A nanobody against ribosome-binding factor A: the design run explained

The surface covered by the binder runs along a loop of the target, Val28 to Phe35, and onto its neighbors. Met57 lies beside Ile34 and Phe35, and together they make a greasy patch. Around it is a charged rim: Arg25 and Arg26 at one edge, and Glu61, Glu62, Arg64 and Glu68 on a helix that also carries Ile65. The target is bacterial ribosome-binding factor A, a protein that helps the small ribosomal subunit mature.

Target sequence: MGGKIERRQKKLESLIRKEIEDVIRREVSDPRIIFFTITSVKISPDLRHVKVMISFMGSEEEKRIAFEGIKSAEKYIQNRLAKRLSIKYMPSVEFLLDERKEYRIEEILKEIRDERDKKKDS

The binder is a nanobody, a single antibody domain with three variable loops (CDR1 to CDR3) on a conserved framework. Its residues are numbered sequentially along the chain shown, not by an antibody scheme.

Starting binder sequence: QVQLQESGGGLVQAGGSLRLSCTTSGLTSSIRSMSWFRQAPGEEREFVGAIRLKIDYRDYADSVKGRFTISRDNAKNTFYLQMNSLKTEDTAVYYCAAYVKQPDAPNGYYNYWGQGTQVTVSS

A model of the two together, with the target as the first chain:
């Protein structure tokens, strides 16, 4: 019983993660929130609440401004997500700012260094 | 204050190519990113692609990935959208946008938009 619920939670979490990125890109037209990463999606065991951790590229101030934009669109995003998932009972969605600095920017800088190192080695 | 002007739109056959230009003027050193959006009749304006200037990082919508490329010419203050393998679904008004941080303003983050350029892809 516990294992079946956990698999359903993971399946729904994966689906929500995929669809949230697309909703933000196609239906939230704001240049301030283009460079973002969904760092985790966790749904409650009763499947009624979803917490979405999000990070943004930029300074701490830029992150806060972008996050304010996401919070103001939170209900809209939830409604659009419900429509895309074709479900009657959509969990409430709450966005939380992932404040681990360097989370995304360090990954991007590493990718840039790796590309440069490959060119040197080839 | 940043002014943006798109150019290069027009009529092209499916499978063809077109290059859009976005010429910037004004406070261009404060631009954090440049982006392209498009809007087909009766639809919402949707993201096409963007570049984060300091780190030269580019990202694109899945629908255009591999077909569209953003580049820039700093000497001309111009950003480009190279569109290859065009499809009828790419027909839209294309807008460039700038995300600007003005250092002297308390909440000095601004979006500036161009007026748009029409791209029509015929079958």
């Amino acid at each position: 019983m516990g294992g079946k619920i956990e698999r359903r939670q993971k399946k729904l979490e994966s689906l929500i993660r995929k669809e949230i990125e697309d909703v933000i890109r196609r239906e939230v037209s704001d240049p301030r929130i283009i460079f973002f990463t969904i760092t985790s999606v966790k749904i409650s065991p009763d499947l009624r609440h979803v917490k979405v951790m999000i990070s943004f590229m930029g300074s701490e101030e830029e992150k806060r401004i972008a996050f304010e934009g996401i919070k103001s669109a939170e209900k809209y995003i939830q409604n659009r997500l419900a429509k895309r998932l074709s479900i009657k009972y959509m969990p409430s969605v709450e966005f939380l700012l992932d404040e681990r600095k360097e989370y995304r920017i360090e990954e991007i800088l590493k990718e840039i260094r790796d590309e440069r190192d490959k060119k040197k080695d080839s | 204050q940043v002014q943006l002007q798109e150019s290069g739109g027009g009529l092209v056959q499916a499978g063809g190519s077109l290059r859009l230009s976005c010429t910037t003027s004004g406070l261009t050193s404060s631009i954090r990113s440049m982006s392209w959006f498009r809007q087909a009749p009766g639809e919402e304006r949707e993201f096409v692609g963007a570049i984060r200037l300091k780190i030269d990082y580019r990202d694109y919508a899945d629908s255009v990935k591999g077909r569209f490329t953003i580049s820039r010419d700093n000497a001309k203050n111009t950003f480009y959208l190279q569109m290859n393998s065009l499809k009828t679904e790419d027909t839209a008004v294309y807008y460039c946008a700038a995300y600007v941080k003005q250092p002297d303003a308390p909440n000095g983050y601004y979006n500036y938009w161009g007026q748009g350029t029409q791209v029509t892809v015929s079958s």

Structures and binding effects alike were computed by a structure prediction model, which scored each interface; nothing was measured.

In the starting model, the binder's framework covered the loop: Phe37 touched Ser29 and Ile34, Phe47 touched Arg25 and Ile34, and Glu46 formed a salt bridge with Arg26. CDR2 lay over the greasy patch, while CDR3 reached toward Pro31 and the acidic helix. This design was the first current lead.

1. The first mutant, R32Y/Y57W/Y109R, altered one residue in each CDR and came out far behind the current lead in the prediction. Arg32 had formed a salt bridge with target Glu62, Tyr57 had lain against Phe35, Met57 and Ile108, and Tyr109 had sat on Glu61, Glu62 and Ile65. The model found no reliable placement for the new side chains. Losing the positive charge opposite Glu62 probably contributed, but the three mutations cannot be separated. The lead was unchanged.

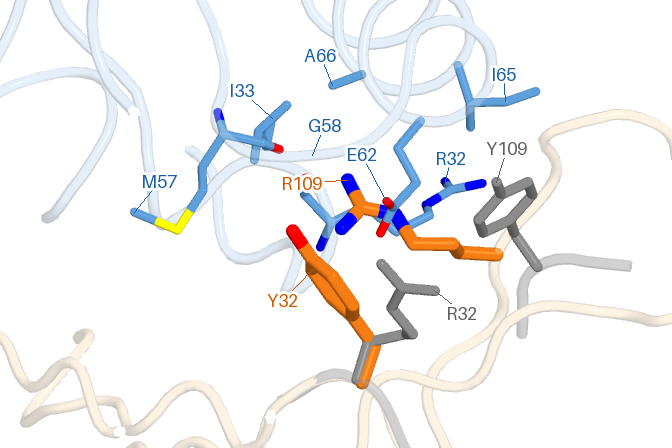
Close-up of R32Y and Y109R laid onto the earlier design's pose, with old side chains in gray, new ones in orange, and target residues including Arg32, Glu62 and Ile65 in blue. Dashes in these pictures mark polar contacts in a single prediction; some don't hold up in repeat predictions, and the text doesn't count them.

2. The next mutant, R58T/Y99L/Q102D, carried one mutation in CDR2 and two in CDR3. It was predicted to be beneficial, by a plain margin. Arg58 had made no lasting contact, and Thr58 only grazed target Phe35. Tyr99 had rested on target Arg32; Leu99 touched Arg32 and Ile65 lightly. Position 102 was free of the target before and after. Elsewhere, binder Asn107 gained contact with Ile65 and a hydrogen bond to Glu68, while Arg45 lost a backbone hydrogen bond to Ser29 and Tyr57 lost Ile108. A nonpolar leucine near Ile65 is a plausible part of the gain, though not an isolated one. All three mutations were carried forward.

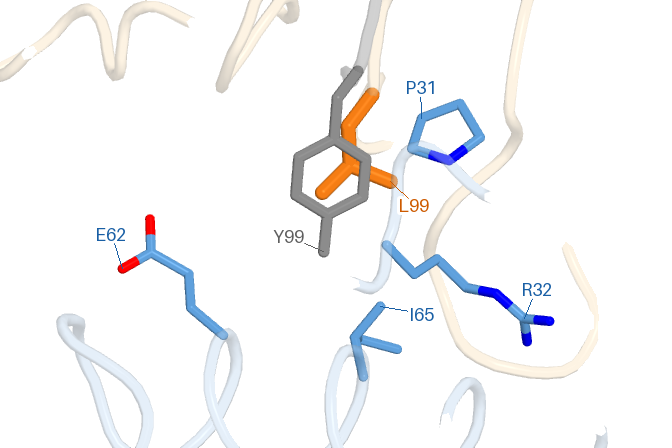
Close-up of Y99L, with target residues Pro31, Arg32, Glu62 and Ile65.

3. L99V/K101N/Y109P, all in CDR3, was predicted to be harmful, plainly so. Val99 made fuller contact with Pro31 and Arg32 than Leu99 had with Arg32 and Ile65. Lys101, however, gave up its salt bridge with Glu61, and Asn101 lay on Ile65 instead. Tyr109 had covered Glu61 and Ile65, whereas Pro109 reached nothing steadily. Binder Tyr110 picked up Arg32 and Ile65, and Arg45 regained its backbone hydrogen bond to Ser29, but Asn107 lost both Ile65 and Glu68, and Glu44 lost Glu27. Asparagine has no charge to offer Glu61, which may explain part of the loss. The lead stayed as it was.

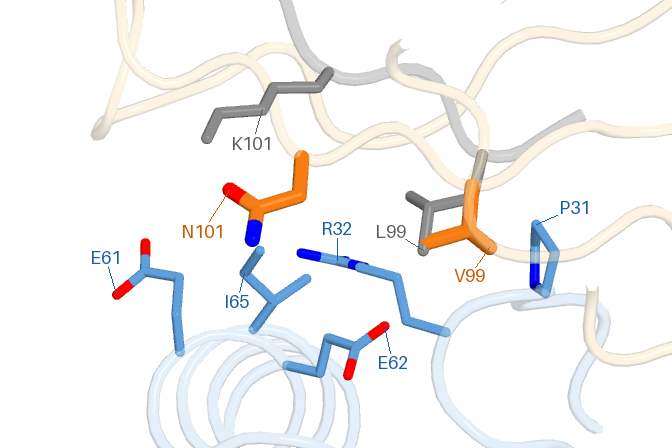
Close-up of L99V and K101N, with target residues Pro31, Arg32, Glu61, Glu62 and Ile65.

4. With D56G/D59N in CDR2 and L99G in CDR3, the mutant fell far behind in the prediction. Asp59 had paired with target Arg25 and touched Phe35, Leu99 had lightly met Arg32 and Ile65, and Asp56 had no steady partner. None of the replacements could be placed with confidence. Asn59 is uncharged and cannot keep a salt bridge with Arg25, a likely cost, although L99G also stripped away a side chain. The lead was kept.

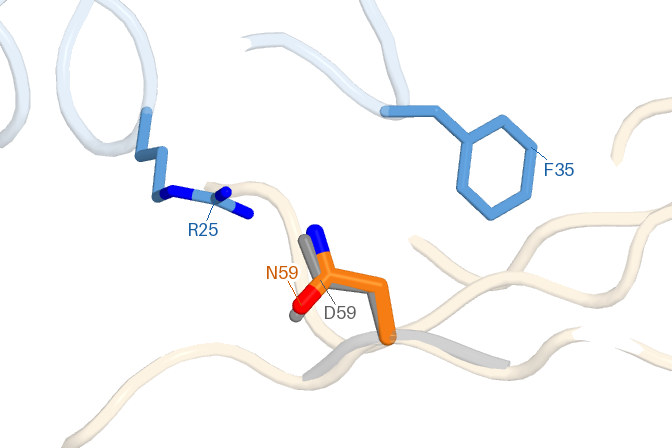
Close-up of D59N laid onto the earlier design's pose, with target residues Arg25 and Phe35.

5. R52F/Y57I/N111F was predicted to be strongly deleterious. In the current lead, Arg52 lay along Phe35 and Met57 and formed a salt bridge with Glu62. Tyr57 shared the same two hydrophobic residues, and Asn111, in CDR3, rested on Pro31. The interface was no longer modeled reliably, so no new contacts can be read. Phenylalanine cannot balance the charge of Glu62, which is one probable reason. The three mutations were dropped.

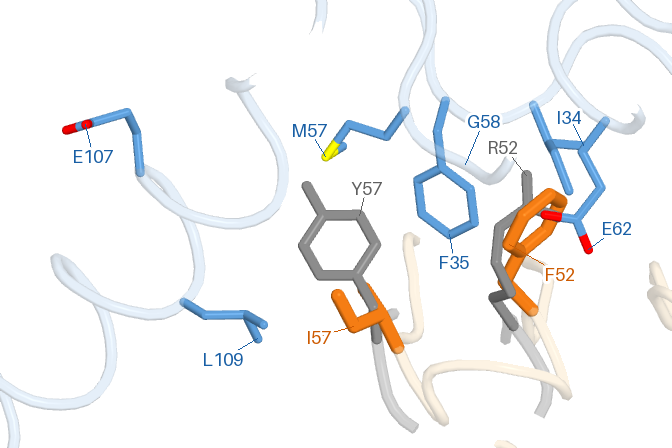
Close-up of R52F and Y57I, with target residues including Phe35, Met57, Glu62 and Leu109.

6. The mutant I55D/D56G/N111T also came out far behind in the prediction. Ile55, in CDR2, had been in contact with target Met57 and Ile112, and Asn111 with Pro31; Asp56 had touched nothing steadily. The model gave no dependable arrangement for the new residues. An aspartate facing Met57 and Ile112 would put a charge against nonpolar side chains, probably a poor match, but N111T may have mattered too. The current lead remained in place.

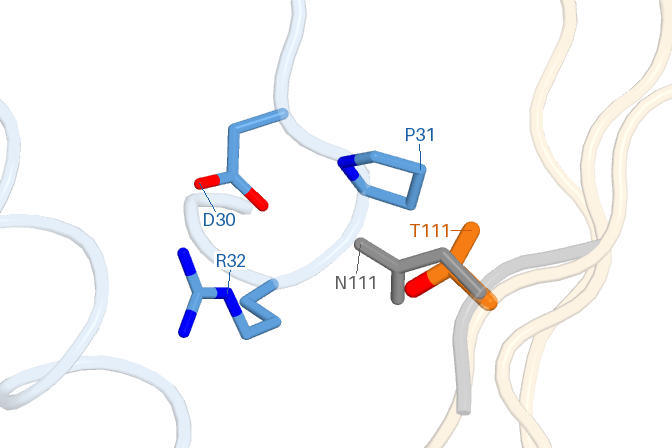
Close-up of N111T laid onto the earlier design's pose, with target residues Asp30, Pro31 and Arg32.

7. A50P/Y57M in CDR2, joined by Y109F in CDR3, was predicted to be very harmful. Ala50 had sat against Ile34 and Phe35, Tyr57 against Phe35 and the target's own Met57, and Tyr109 against Glu61 and Ile65. Afterward the binding arrangement was too uncertain to interpret. Y109F removed only a hydroxyl, while Y57M removed an aromatic ring, so the latter may have cost more; the data do not separate them. Nothing was carried forward.

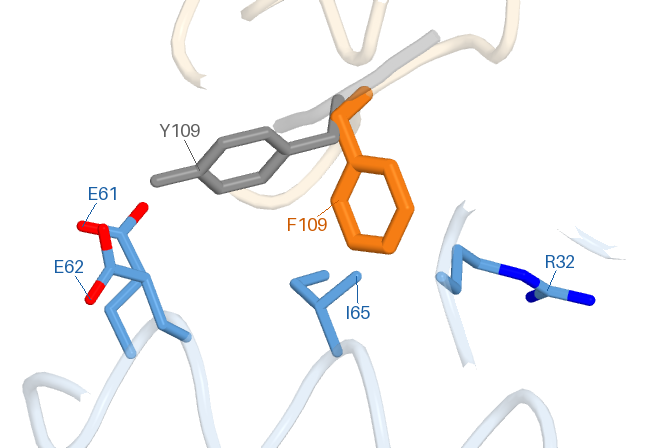
Close-up of Y109F laid onto the earlier design's pose, with target residues Arg32, Glu61, Glu62 and Ile65.

8. R52K/Y109W paired a CDR2 mutation with one in CDR3, and it came out plainly ahead in the prediction. Lys52 kept the salt bridge with Glu62 and the contacts with Phe35 and Met57. Trp109 held on to Glu61 and Ile65, added contact with Glu62, and gained a hydrogen bond to Glu61. The larger aromatic surface of tryptophan probably helped, although the share owed to each mutation is unknown. Both entered the current lead.

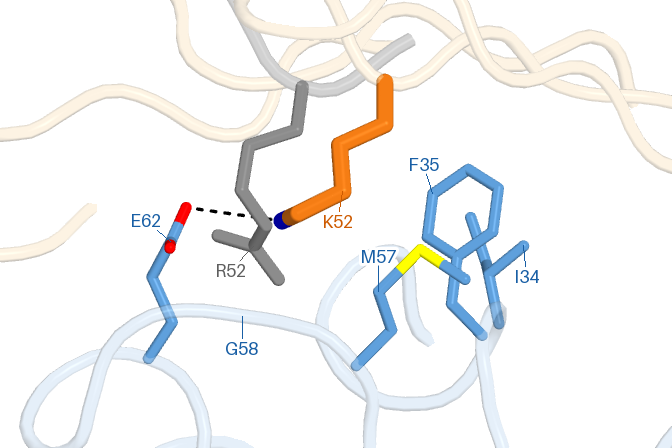
Close-up of R52K, with target residues Ile34, Phe35, Met57, Gly58 and Glu62.

9. S33N in CDR1, with Y57R and D59Y in CDR2, was predicted to be strongly deleterious. Ser33 had made only slight contact with Pro31 and Phe35. Tyr57 had covered Phe35 and Met57, and Asp59 had held Arg25 through a salt bridge while touching Phe35. No trustworthy interface was returned. D59Y took away the negative charge opposite Arg25, a likely contributor. The lead did not change.

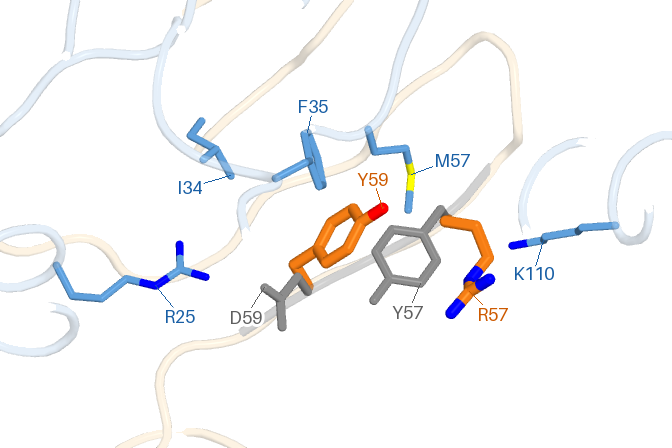
Close-up of Y57R and D59Y laid onto the earlier design's pose, with target residues including Arg25, Phe35 and Met57.

10. Y57V/L99Y, the second mutation restoring the starting residue in CDR3, fell far behind the current lead in the prediction. Tyr57 had lain on Phe35 and Met57, and Leu99 on Arg32 and Ile65. The model could not settle where the altered side chains belonged. Valine is smaller than tyrosine and has no ring, so it probably covered the greasy patch less well, but L99Y may share the blame. Leu99 and Tyr57 were retained.

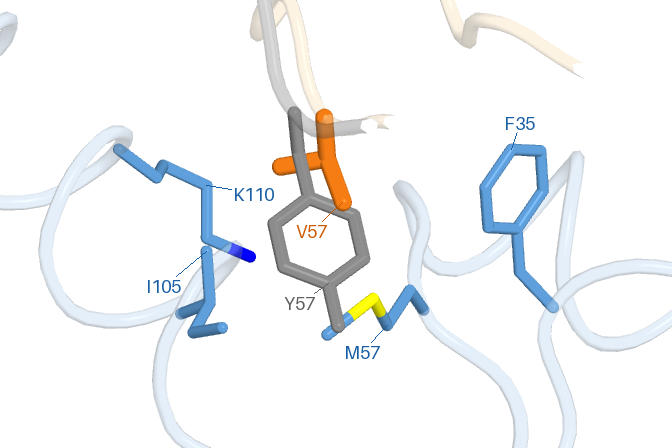
Close-up of Y57V, with target residues Phe35, Met57, Ile105 and Lys110.

11. S35A/Y57A/D59E was predicted to be very harmful. Ser35, in CDR1, had only brushed Pro31 and Ile34; Tyr57 and Asp59 had made their usual contacts with Phe35 and Met57, and with Arg25 and Phe35. The new contacts could not be determined. Glu59 kept the negative charge, so charge loss cannot be the reason here. Alanine at 57 left little side chain to cover the patch, a more likely cause. The current lead stood.

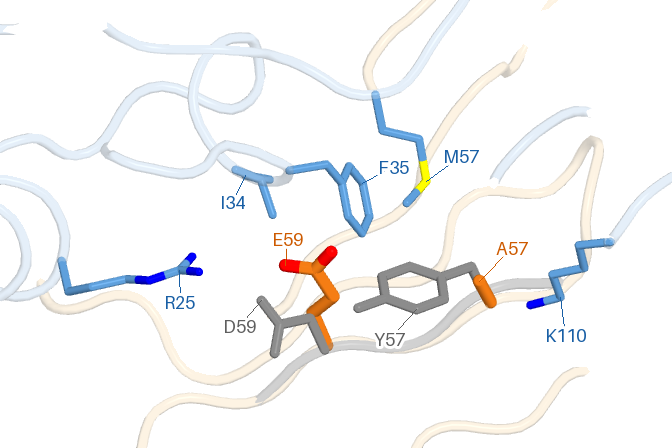
Close-up of Y57A and D59E laid onto the earlier design's pose, with target residues including Arg25, Phe35 and Met57.

12. K52V/Y57V in CDR2 and N111Y in CDR3 together came out far behind in the prediction. Lys52 had paired with Glu62 while lying on Phe35 and Met57, Tyr57 had shared that patch, and Asn111 had formed a hydrogen bond to Asp30 beside its contact with Pro31. The resulting interface could not be modeled with confidence. Valine has no charge for Glu62, probably one cost among several. All three mutations were discarded.

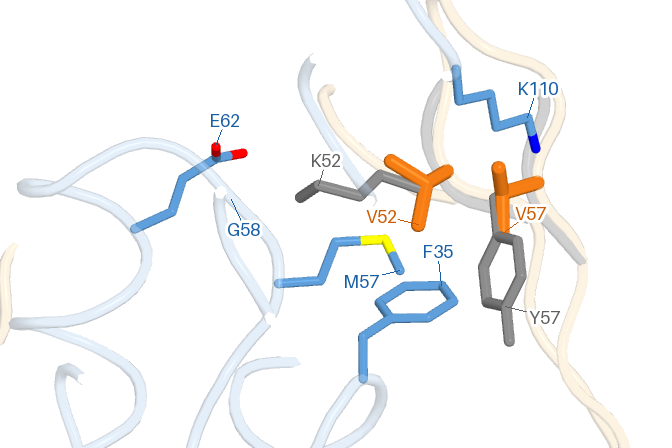
Close-up of K52V and Y57V laid onto the earlier design's pose, with target residues Phe35, Met57, Gly58, Glu62 and Lys110.

13. S33T/V100A/Y110S, one mutation in CDR1 and two in CDR3, was predicted to be helpful, again by a plain margin. Ser33 had lightly touched Pro31 and Phe35, and Thr33 lightly touched Ile34 and Phe35. Positions 100 and 110 had no steady contact before or after. The one clear gain lay elsewhere: the backbone of binder Asn107 formed a hydrogen bond to Arg64. These contacts explain little of the improvement. The three mutations joined the current lead.

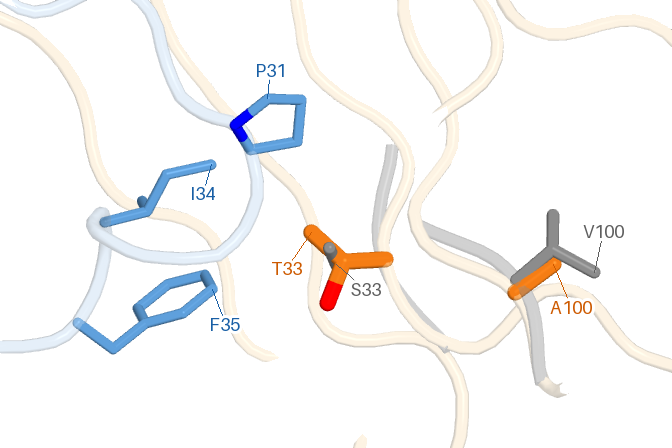
Close-up of S33T and V100A, with target residues Pro31, Ile34 and Phe35.

14. In K52R/D102Q/W109Y, each mutation restored the starting residue, and the mutant was predicted to be strongly deleterious. Lys52 had held Glu62 and covered Phe35 and Met57; Trp109 had spanned Glu61, Glu62 and Ile65; Asp102 had stood clear of the target. No reliable new contacts emerged. Arginine keeps the positive charge of lysine, so charge at 52 does not account for the drop. The smaller ring of tyrosine at 109 may have contributed. The lead was unaltered.

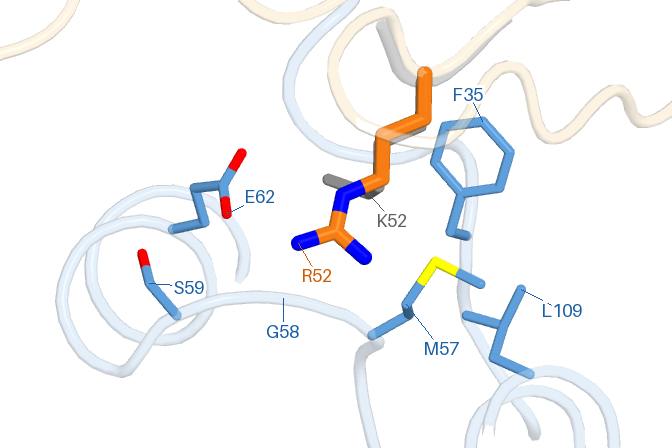
Close-up of K52R laid onto the earlier design's pose, with target residues including Phe35, Met57 and Glu62.

15. T33S/K52R/W109Y, also made of starting residues, was again far behind in the prediction, but this time its interface could be read. Ser33 returned to slight contact with Pro31 and Phe35. Arg52 kept the Glu62 salt bridge and its contacts with Phe35 and Met57. Tyr109 still met Glu61 and Ile65 but no longer Glu62, and Arg45 bonded to Ser29 through its backbone rather than its side chain. These shifts look too small to explain so large a loss. Thr33, Lys52 and Trp109 stayed.

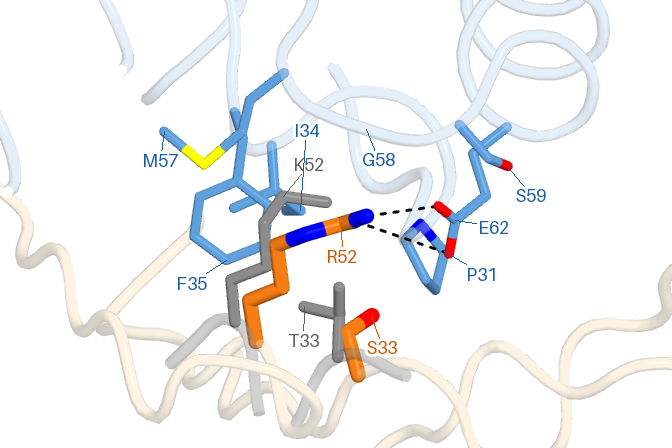
Close-up of T33S and K52R, with target residues including Pro31, Phe35, Met57 and Glu62.

16. S35N/Y57F/N111L was predicted to be very harmful. Ser35 had barely met Pro31 and Ile34, Tyr57 had covered Phe35 and Met57, and Asn111 had combined a hydrogen bond to Asp30 with contact on Pro31. The prediction gave no clear replacement for these contacts. Leucine has no polar group to bond with Asp30, a probable cost; Y57F kept the ring but lost the hydroxyl, and its share is unknown. The current lead held.

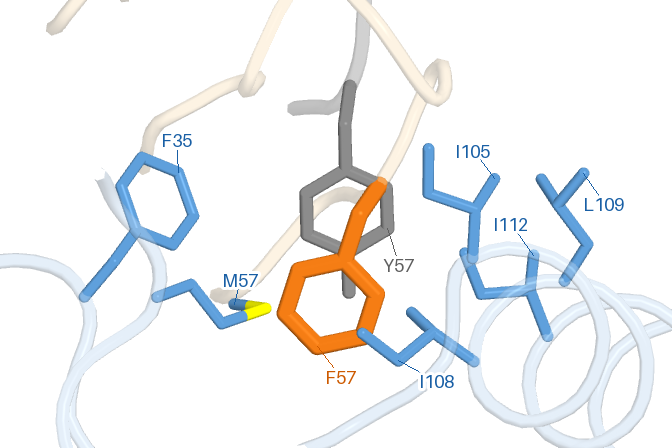
Close-up of Y57F, with target residues including Phe35, Met57, Ile108 and Leu109.

17. A100V/N107G/W109Y, all in CDR3, came out plainly behind in the prediction. Position 100 remained out of contact, and Tyr109 still touched Glu61, Glu62 and Ile65, as Trp109 had. Gly107 kept the backbone hydrogen bond to Arg64 but lost contact with Ile65 and the hydrogen bond to Glu68; Asn111 also lost its hydrogen bond to Asp30. Glycine has no side chain with which to replace the lost Asn107 contacts, the likeliest reason for the decline. The lead was retained.

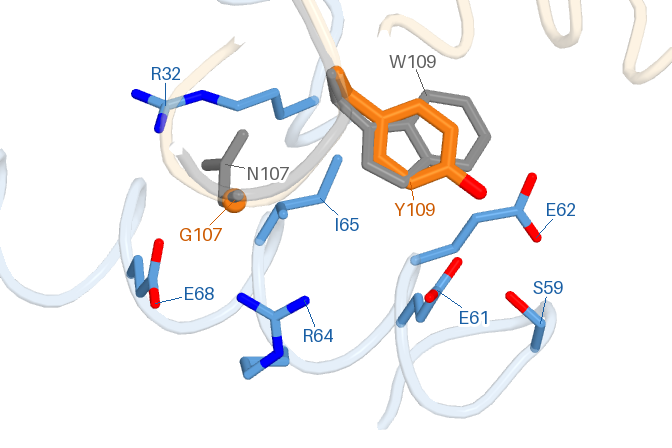
Close-up of N107G and W109Y, with target residues including Glu61, Glu62, Arg64, Ile65 and Glu68.

The overall best was therefore the S33T/V100A/Y110S mutant, which also carried R52K, R58T, Y99L, Q102D and Y109W. It was predicted to be far better than the starting design, with a confidently modeled interface.

Final binder sequence: QVQLQESGGGLVQAGGSLRLSCTTSGLTSSIRTMSWFRQAPGEEREFVGAIKLKIDYTDYADSVKGRFTISRDNAKNTFYLQMNSLKTEDTAVYYCAALAKDPDAPNGWSNYWGQGTQVTVSS

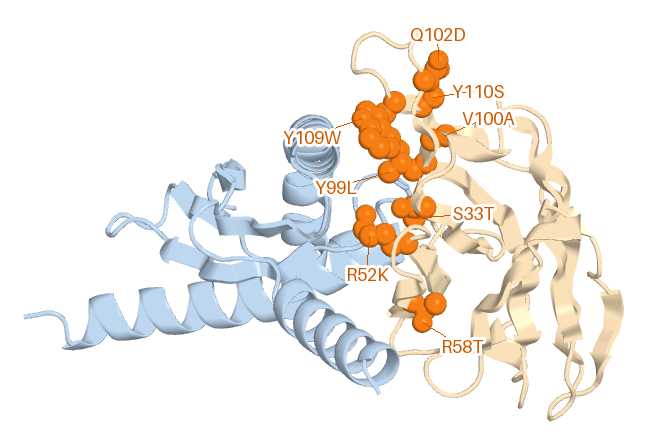
The whole final complex, with the target in pale blue, the binder in pale orange, and side chains that differ from the start shown as orange spheres.

What this target wants from a binder, as far as the predictions go, is a nonpolar center with matched charges around it. Over Phe35 and Met57, they favor tyrosine at binder position 57: tryptophan, phenylalanine, isoleucine, methionine, valine, alanine and arginine all appeared in mutants that fell far behind, though always with other mutations. Small Ala50 and nonpolar Ile55 complete this region, and proline at 50 or aspartate at 55 is best avoided, with the same caution.

At the rim, the predictions favor a positive residue at 52 for Glu62. Lysine appeared in the leading designs, while phenylalanine and valine appeared in poor ones; arginine makes the same salt bridge, so the preference for lysine is less certain. Aspartate at 59 suits Arg25, and asparagine, tyrosine and even glutamate accompanied large losses. Lys101 suits Glu61, where asparagine was tried only once, in company.

In CDR3, the predictions favor leucine at 99 near Arg32 and Ile65, a broad aromatic at 109, with tryptophan ahead of tyrosine, and asparagine at both 107 and 111. Asn107 serves Ile65, Arg64 and Glu68, while Asn111 serves Asp30 and Pro31; bulky or nonpolar replacements at 111, and threonine too, came only with large losses. The framework contacts with Ser29, Arg25 and Arg26 were never mutated, so they are worth keeping but remain untested. Since nearly every mutant combined several mutations, single mutations at 57, 59 and 109 would be the most useful next check.